# Nanobody variants against a bacterial HIT domain protein

The target is a bacterial protein containing a HIT (histidine triad) domain.

Target sequence: MSDDIFSKIAQGEIEVPLVDSNEYAVAFADINPQAPVHLLVIPKKKFLNVTELAADSTYMQAVMSLAVSAASKAGLTNGYRLVFNTGQDGGQTVPYVHCHVLGGRSLTWPPG

Starting nanobody: DVQLVESGGGLVQPGGSLRLSCAASGFLGNVILMGWFRQAPGKEREFIGAINVKTGLLYYAVSEKGRFTISRDNSKNTLYLQMNSLRPEDTAVYYCAASLSKVLSFEVDAFNYWGQGTLVTVSS

Co-folded model of the target and the binder:
């Protein structure tokens, strides 16, 4: 098996506790959280990055709406940050698009 | 270093249950995952499941269909694998493993520390 971990989660080979889901996307906790709330939202279909995801209006909308819903369920009423790490300079380490939901503290500038 | 010692293996009849233990010791502060693998004769080590020791989140290979349950006793640094409805194909050496990786992976090479293994034989 050489599929990345998010493919295995999306295909149901690895069971992870889901925070939320919709028809085209799932949300679950990051293994090494960088904020009091740190969730990942992935589409149920593989896209490499946000460039590819943005070309599909159905999956892009599903990922964004689930990220917003998951942030609300996590109680992030004072704000949050959504991040797509893209490519090497963006720090993407898994070749499957994922949206980070970060919150539960004041988030500083610069972001990186 | 992290030391892992499995126990609780043995012979069990089909349909039976067995609880494996993994005692962890040493410098555990950087451990992120603790988990269970098994290796049947002639096969590669196969992931069963793991726990994130910082968050308590559980991960399972779906192939076991809920027959196996992982739990942890934090006060004793002990990981458990409860195995129910055992079948002859569950016969294997069962390994406890620990990972320091901050990137989620259940591949064998993502785990830094391993126990010696405990043999489970399911046979009538």

Numbering runs sequentially along each chain, without an antibody scheme. The site spans a target helix bearing Ile5 and Lys8, the loop from Gly12 to Pro17, and a strand leading into the loop at Ile31 and Asn32. Nanobody framework residues Tyr60 and Val62 form backbone hydrogen bonds with target Glu15 and Glu13, while all three CDR loops meet around target Ile31.

All structures and outcomes here are computed predictions, not measurements, and real binding may differ.

## Tyrosine in place of Lys102

With tyrosine in place of Lys102 in CDR3, the complex is predicted to form less readily. Both side chains rest against target Asn32, so the contacts do not explain the loss, though lysine's charge or flexibility may matter. The starting nanobody remains the working design.

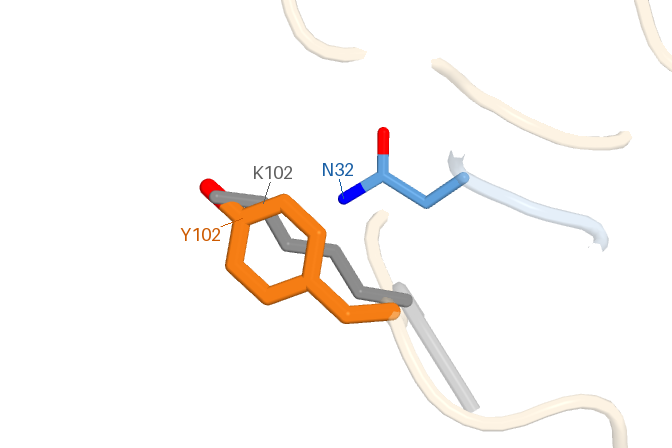
Tyrosine in place of Lys102 beside target Asn32, with the old side chain gray, the new one orange and the target blue. Throughout, dashed lines are the polar contacts of just the one model drawn; the text goes by what most predictions agree on, which may be fewer bonds.

## Phenylalanine in place of Leu58

This design models phenylalanine in place of Leu58, which appears to leave binding unaffected. Either CDR2 residue only grazes target Glu15 and Pro17, so the ring probably finds little surface to bury. Leucine stays.

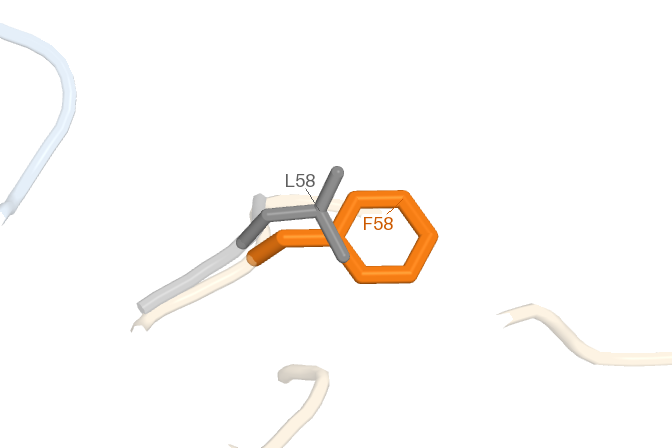
Phenylalanine in place of Leu58, with no target residue close enough to draw.

## Threonine in place of Glu107

With threonine in place of Glu107, the nanobody is expected to bind much as before. The CDR3 glutamate forms a salt bridge with target Lys8, whereas threonine makes no lasting contact. The bridge seems to contribute little, as is common where water competes for the charges. The mutation is not kept.

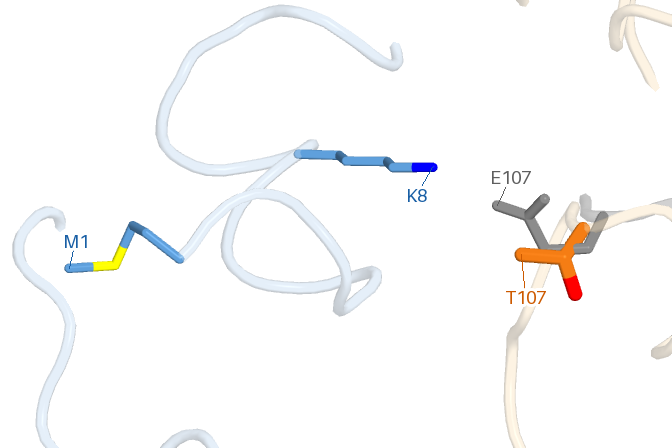
Threonine in place of Glu107, with target Met1 and Lys8.

## Serine in place of Thr55, aspartate in place of Ser105

Serine in place of Thr55, together with aspartate in place of Ser105, is a predicted improvement. Neither position, in CDR2 and CDR3 respectively, steadily touches the target before or after. The contacts leave the gain unexplained, and neither mutation can take sole credit. Both enter the working design.

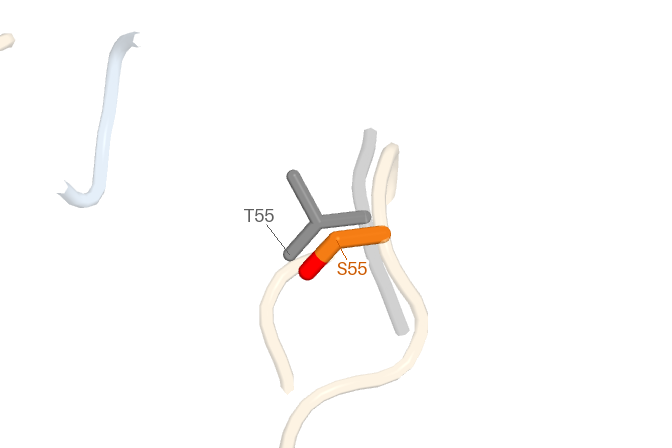
Serine in place of Thr55, with no target residue close enough to draw.

## Glycine in place of Val103, tyrosine in place of Phe106

Predicted binding with glycine in place of Val103 and tyrosine in place of Phe106 is far weaker. In the working design, Val103 brushes target Ile31 and Val94, and Phe106 lies against target Ile5 and Ile14. The variant cannot be placed reliably. Glycine may loosen CDR3, or the hydroxyl may suit the isoleucines poorly. Both mutations are dropped.

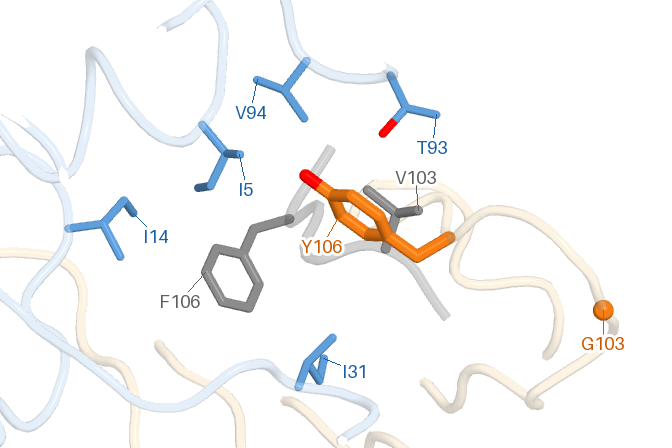
Glycine in place of Val103 and tyrosine in place of Phe106, laid onto the earlier pose, with target Ile5, Ile14, Ile31 and Val94.

## Tyrosine in place of Lys102, lysine in place of Val103

With tyrosine in place of Lys102 and lysine in place of Val103, the modeled interaction suffers greatly. Tyr102 still meets target Asn32, while Lys103 skims target Ile31 and Thr93 instead of Ile31 and Val94. The tyrosine alone costs less, suggesting that a charge beside nonpolar Ile31 adds a penalty. Neither is retained.

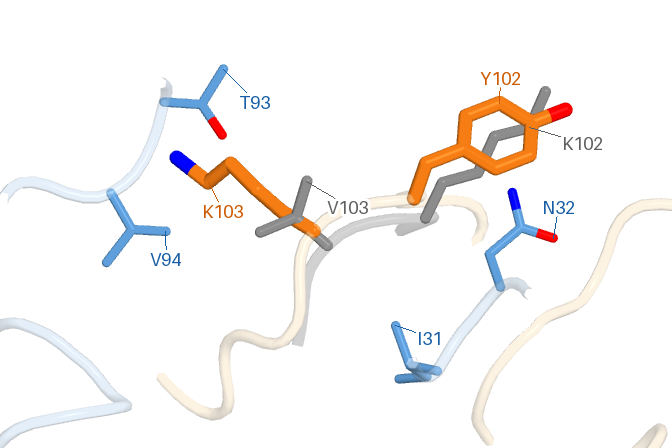
Tyrosine in place of Lys102 and lysine in place of Val103, with target Ile31, Asn32, Thr93 and Val94.

## Tryptophan in place of Tyr59

With tryptophan in place of Tyr59 in CDR2, the complex is predicted to form far less readily. Tyrosine covers target Val16 and Pro17. Tryptophan reaches target Ile5, Ile9, Ile14, Val16, Phe28 and Ile31, but the nanobody shifts.

Binder Asn52 and Leu57 now press on target Ile31, and binder Val103 on target Thr93. Meanwhile, binder Ile32, Leu57 and Lys102 lose target Ile31, Pro17 and Asn32, respectively. The larger ring seems to gain its contacts by displacing the rest of the interface, and tyrosine stays.

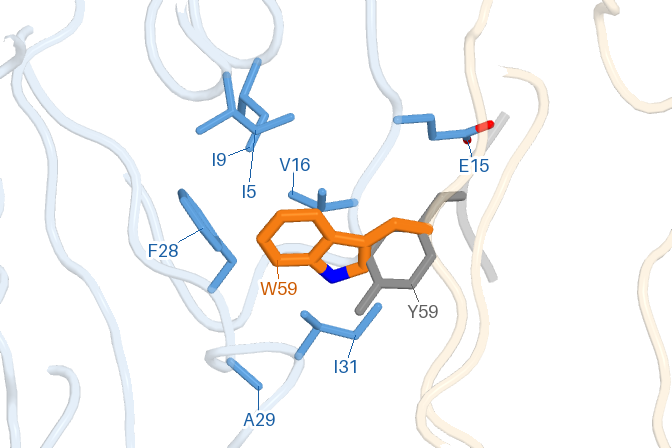
Tryptophan in place of Tyr59, with target Ile5, Ile9, Val16, Phe28 and Ile31.

## Phenylalanine in place of Asn52

Modeled here is phenylalanine in place of Asn52, and it appears to impair binding severely. The CDR2 asparagine hydrogen-bonds to the backbone of target Ile31, and the variant finds no dependable pose. A phenyl ring cannot supply that bond and may also be too bulky. Asparagine stays.

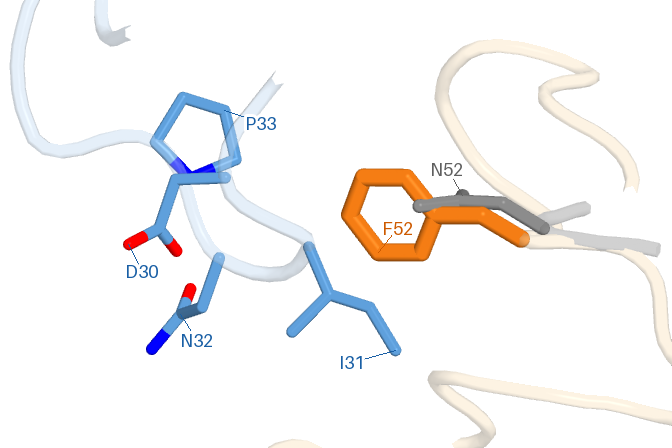
Phenylalanine in place of Asn52, with target Asp30 through Pro33.

## Valine in place of Leu33

With valine in place of Leu33, the nanobody is expected to bind about as well as before. Both CDR1 side chains lean on target Ile31, so the shorter aliphatic group apparently suffices. The working design keeps leucine.

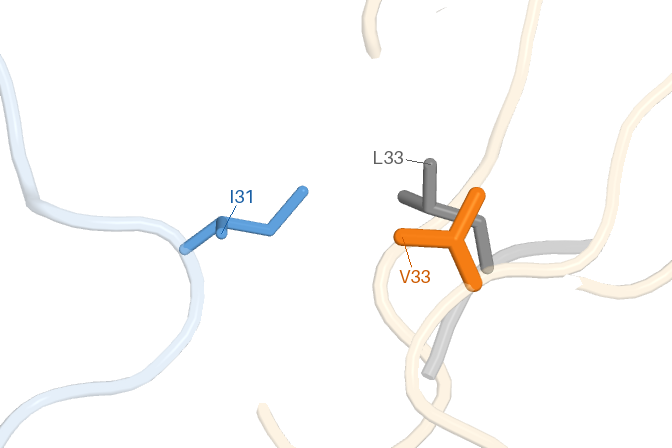
Valine in place of Leu33, beside target Ile31.

## Tyrosine in place of Ile32, glutamine in place of Lys102

Tyrosine in place of Ile32, paired with glutamine in place of Lys102, is a predicted setback. The CDR1 residue trades target Ile31 for Asn32, while Gln102 keeps its contact with Asn32 and adds a hydrogen bond. That bond may not repay the lost nonpolar contact or charge, but the effects cannot be separated. Both are set aside.

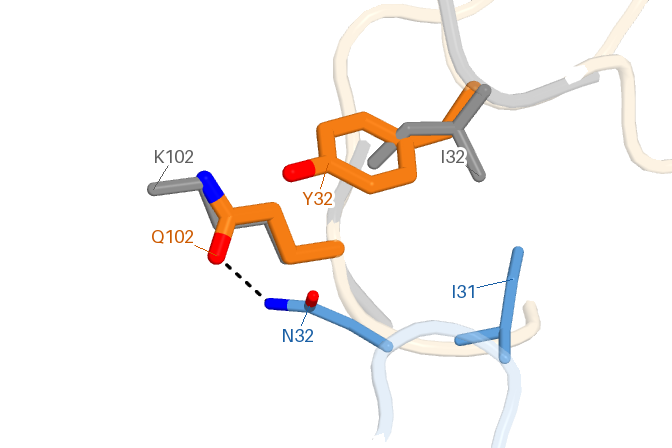
Tyrosine in place of Ile32 and glutamine in place of Lys102, with target Ile31 and Asn32.

## Leucine in place of Phe106

Computed binding with leucine in place of Phe106 is stronger. This CDR3 position touches target Ile5 and Ile14 either way, so the contacts alone give no reason. A smaller, branched side chain may nest against the isoleucines better than a flat ring does. Leu106 joins the working design.

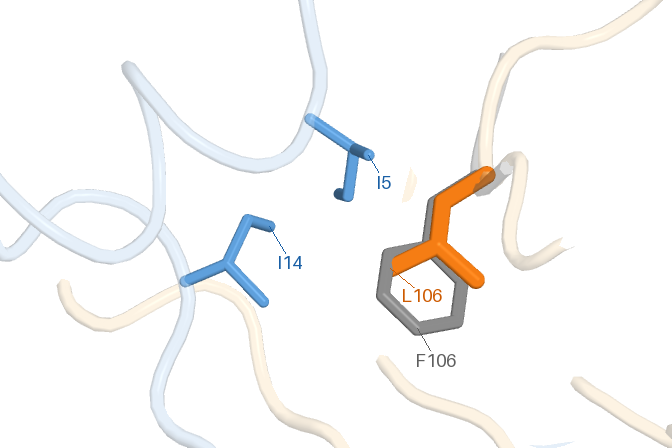
Leucine in place of Phe106, with target Ile5 and Ile14.

## Arginine in place of Leu57

With arginine in place of Leu57, the modeled interaction is essentially unaffected. Arginine preserves the CDR2 contact with target Pro17, presumably through its aliphatic stem, and also reaches target Ala29 without evident benefit. Leucine stays.

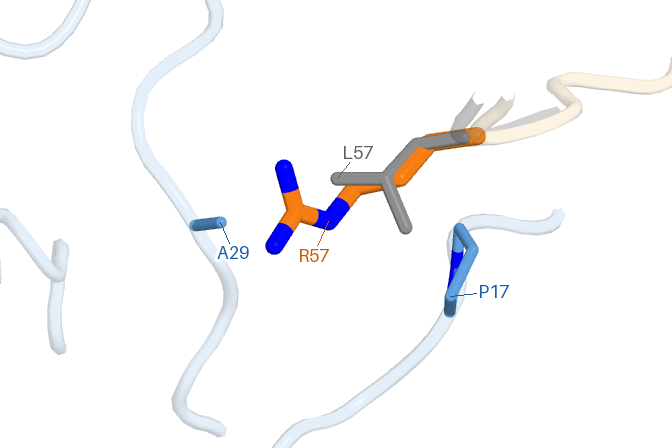
Arginine in place of Leu57, with target Pro17 and Ala29.

## Methionine in place of Lys102

With methionine in place of Lys102, the complex is predicted to form less readily. Contact with target Asn32 persists, but binder Lys65 loses its packing and salt bridge with target Glu15. Methionine is long and flexible like lysine, which points to charge as the useful feature, in keeping with the tyrosine and glutamine designs. Lysine stays.

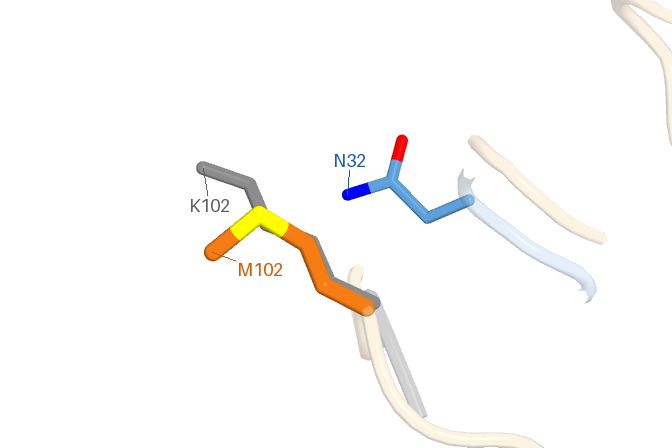
Methionine in place of Lys102, beside target Asn32.

## Isoleucine in place of Leu57

This design models isoleucine in place of Leu57, and binding appears unchanged. Both isomers sit against target Pro17, as arginine does, so this contact seems tolerant of shape. The mutation is not carried forward.

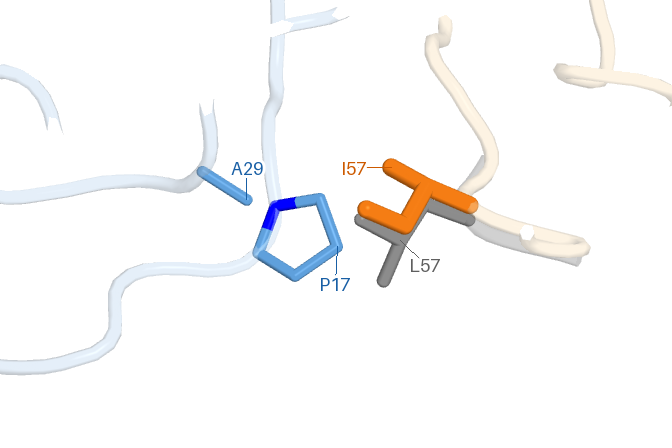
Isoleucine in place of Leu57, with target Pro17 and Ala29.

## Phenylalanine in place of Leu33, arginine in place of Tyr59

With phenylalanine in place of Leu33 and arginine in place of Tyr59, the nanobody is expected to bind less avidly. Phe33 retains target Ile31. Arg59 keeps target Val16, adds Ile14 and Ile31, and hydrogen-bonds to the Ala29 backbone.

Binder Asn52 gains a hydrogen bond to target Asn32, and binder Ser55 bonds to the target's Ile31 backbone and touches Pro33. However, binder Ile32 and Leu57 leave target Ile31 and Pro17, and Lys65 loses its salt bridge to target Glu15. These losses, or a charge among nonpolar residues, may outweigh the new bonds. Neither mutation is kept.

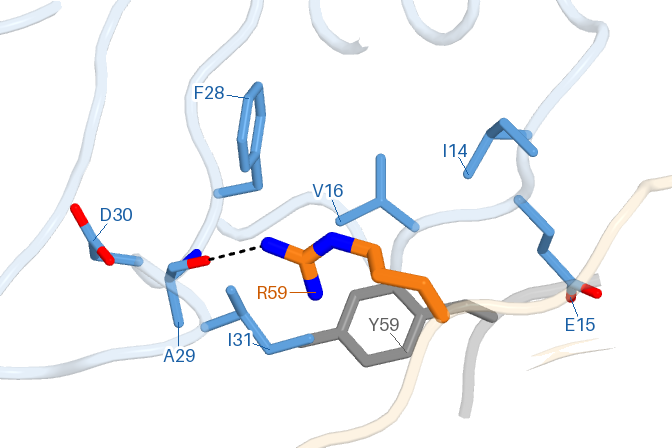
Arginine in place of Tyr59, with target Ile14, Val16, Ala29 and Ile31.

## Leucine in place of Lys102, isoleucine in place of Leu104

Leucine in place of Lys102, with isoleucine in place of Leu104, is predicted to be a major setback. Beforehand, Lys102 meets target Asn32 and Leu104 meets target Ile5 and Ile31; afterward, the pose is too uncertain to read. Lost charge or branching near the CDR3 backbone could be responsible. The working design stands.

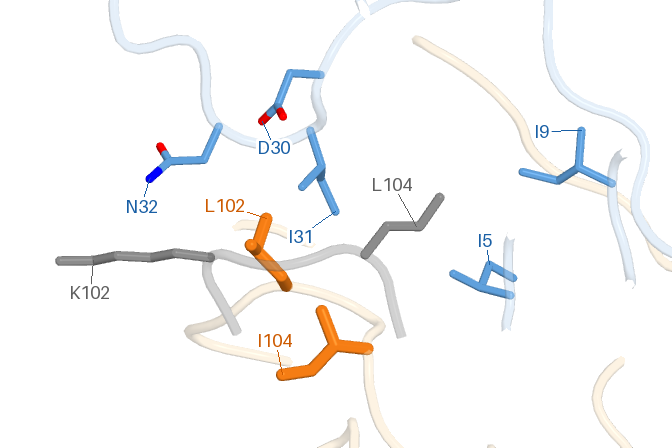
Leucine in place of Lys102 and isoleucine in place of Leu104, laid onto the earlier pose, with target Ile5, Ile31 and Asn32.

## Tryptophan in place of Leu104

Predicted binding with tryptophan in place of Leu104 is stronger. Tryptophan keeps target Ile5 and Ile31, extends to Phe6, Ile9, Val16 and Phe28, and hydrogen-bonds to the Ala29 backbone. The indole seems to fill a hydrophobic pocket between helix and strand while satisfying its polar NH.

Binder Tyr59 gains target Pro17 and binder Val103 gains target Thr93, although binder Leu106 releases target Ile14. Tryptophan at binder position 59 reaches much of the same surface, but with a shifted pose, so position 104 appears to offer the better approach. Trp104 enters the working design.

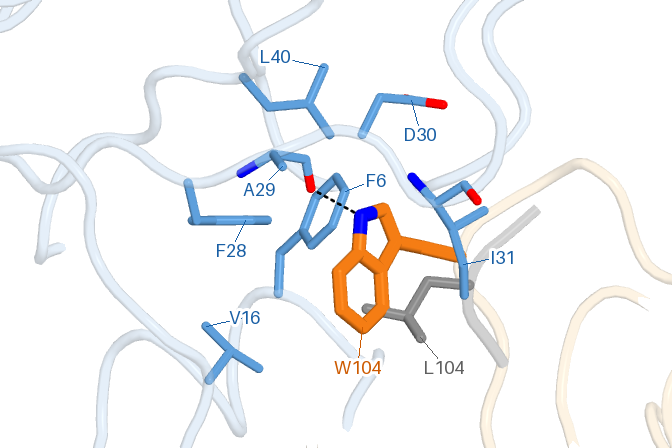
Tryptophan in place of Leu104, with target Phe6, Val16, Phe28, Ala29 and Ile31.

## Tyrosine in place of Ser101

With tyrosine in place of Ser101 in CDR3, the modeled interaction suffers badly. Serine lightly touches target Ile31, and tyrosine only skims target Asn32. Binder Trp104 gains target Leu40 and binder Leu106 regains target Ile14, but Trp104 loses its hydrogen bond to target Ala29. The added bulk may reposition the loop and its indole. Serine stays.

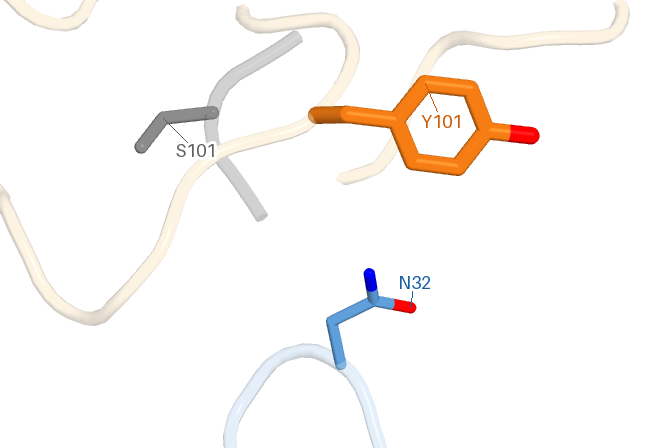
Tyrosine in place of Ser101, beside target Asn32.

## Tyrosine in place of Leu106

With tyrosine in place of Leu106, the complex is predicted to form far less readily. Tyrosine keeps target Ile5 and adds Ile14, yet the bond from binder Trp104 to target Ala29 disappears again. The ring may crowd the indole, and a poor aromatic fit here would agree with the earlier phenylalanine and tyrosine designs. Leucine stays.

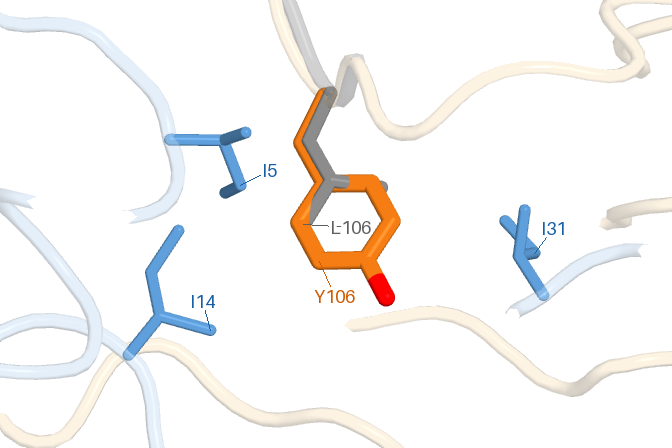
Tyrosine in place of Leu106, with target Ile5, Ile14 and Ile31.

## The final design and what the target favors

The best design carries serine in place of Thr55, tryptophan in place of Leu104, aspartate in place of Ser105 and leucine in place of Phe106. It is predicted to bind far better than the start, with a confidently modeled interface.

Final nanobody: DVQLVESGGGLVQPGGSLRLSCAASGFLGNVILMGWFRQAPGKEREFIGAINVKSGLLYYAVSEKGRFTISRDNSKNTLYLQMNSLRPEDTAVYYCAASLSKVWDLEVDAFNYWGQGTLVTVSS

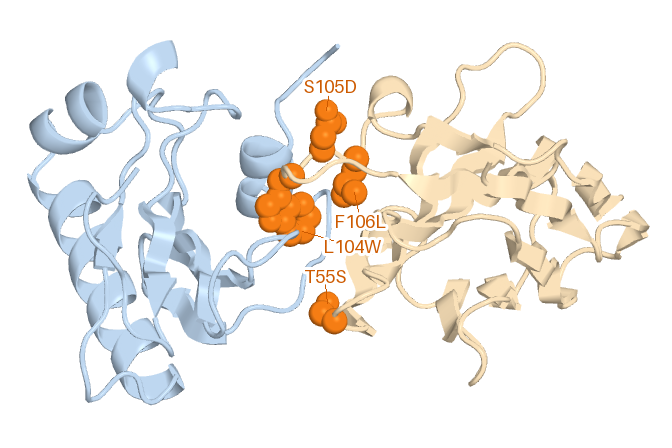
The final complex, with the target pale blue, the nanobody pale orange and side chains that differ from the start as orange spheres.

The predictions favor a tryptophan at binder position 104 that covers the target's hydrophobic patch and bonds to its Ala29 backbone. Around it in CDR3, they favor a small serine at 101, a positive lysine at 102 and leucine over an aromatic ring at 106. Ser55 and Asp105 are favored as a pair, for reasons the contacts do not reveal.

Elsewhere, the modeled interface rests on binder Asn52 bonding to the target's Ile31 backbone, an aliphatic residue at 33 against that isoleucine, and Tyr59 over target Val16 and Pro17. The framework contributes Phe47 against target Ile14 and the backbone bonds of Tyr60 and Val62. Binder positions 57, 58 and 107 tolerate the mutations tried.

The predictions disfavor added aromatic bulk at binder positions 52, 59, 101 and 106, and neutral residues at 102. Glycine and lysine at 103 are also suspect, though each appears only alongside another mutation. Additional contacts seem to help this target only when the pose and its backbone hydrogen bonds survive.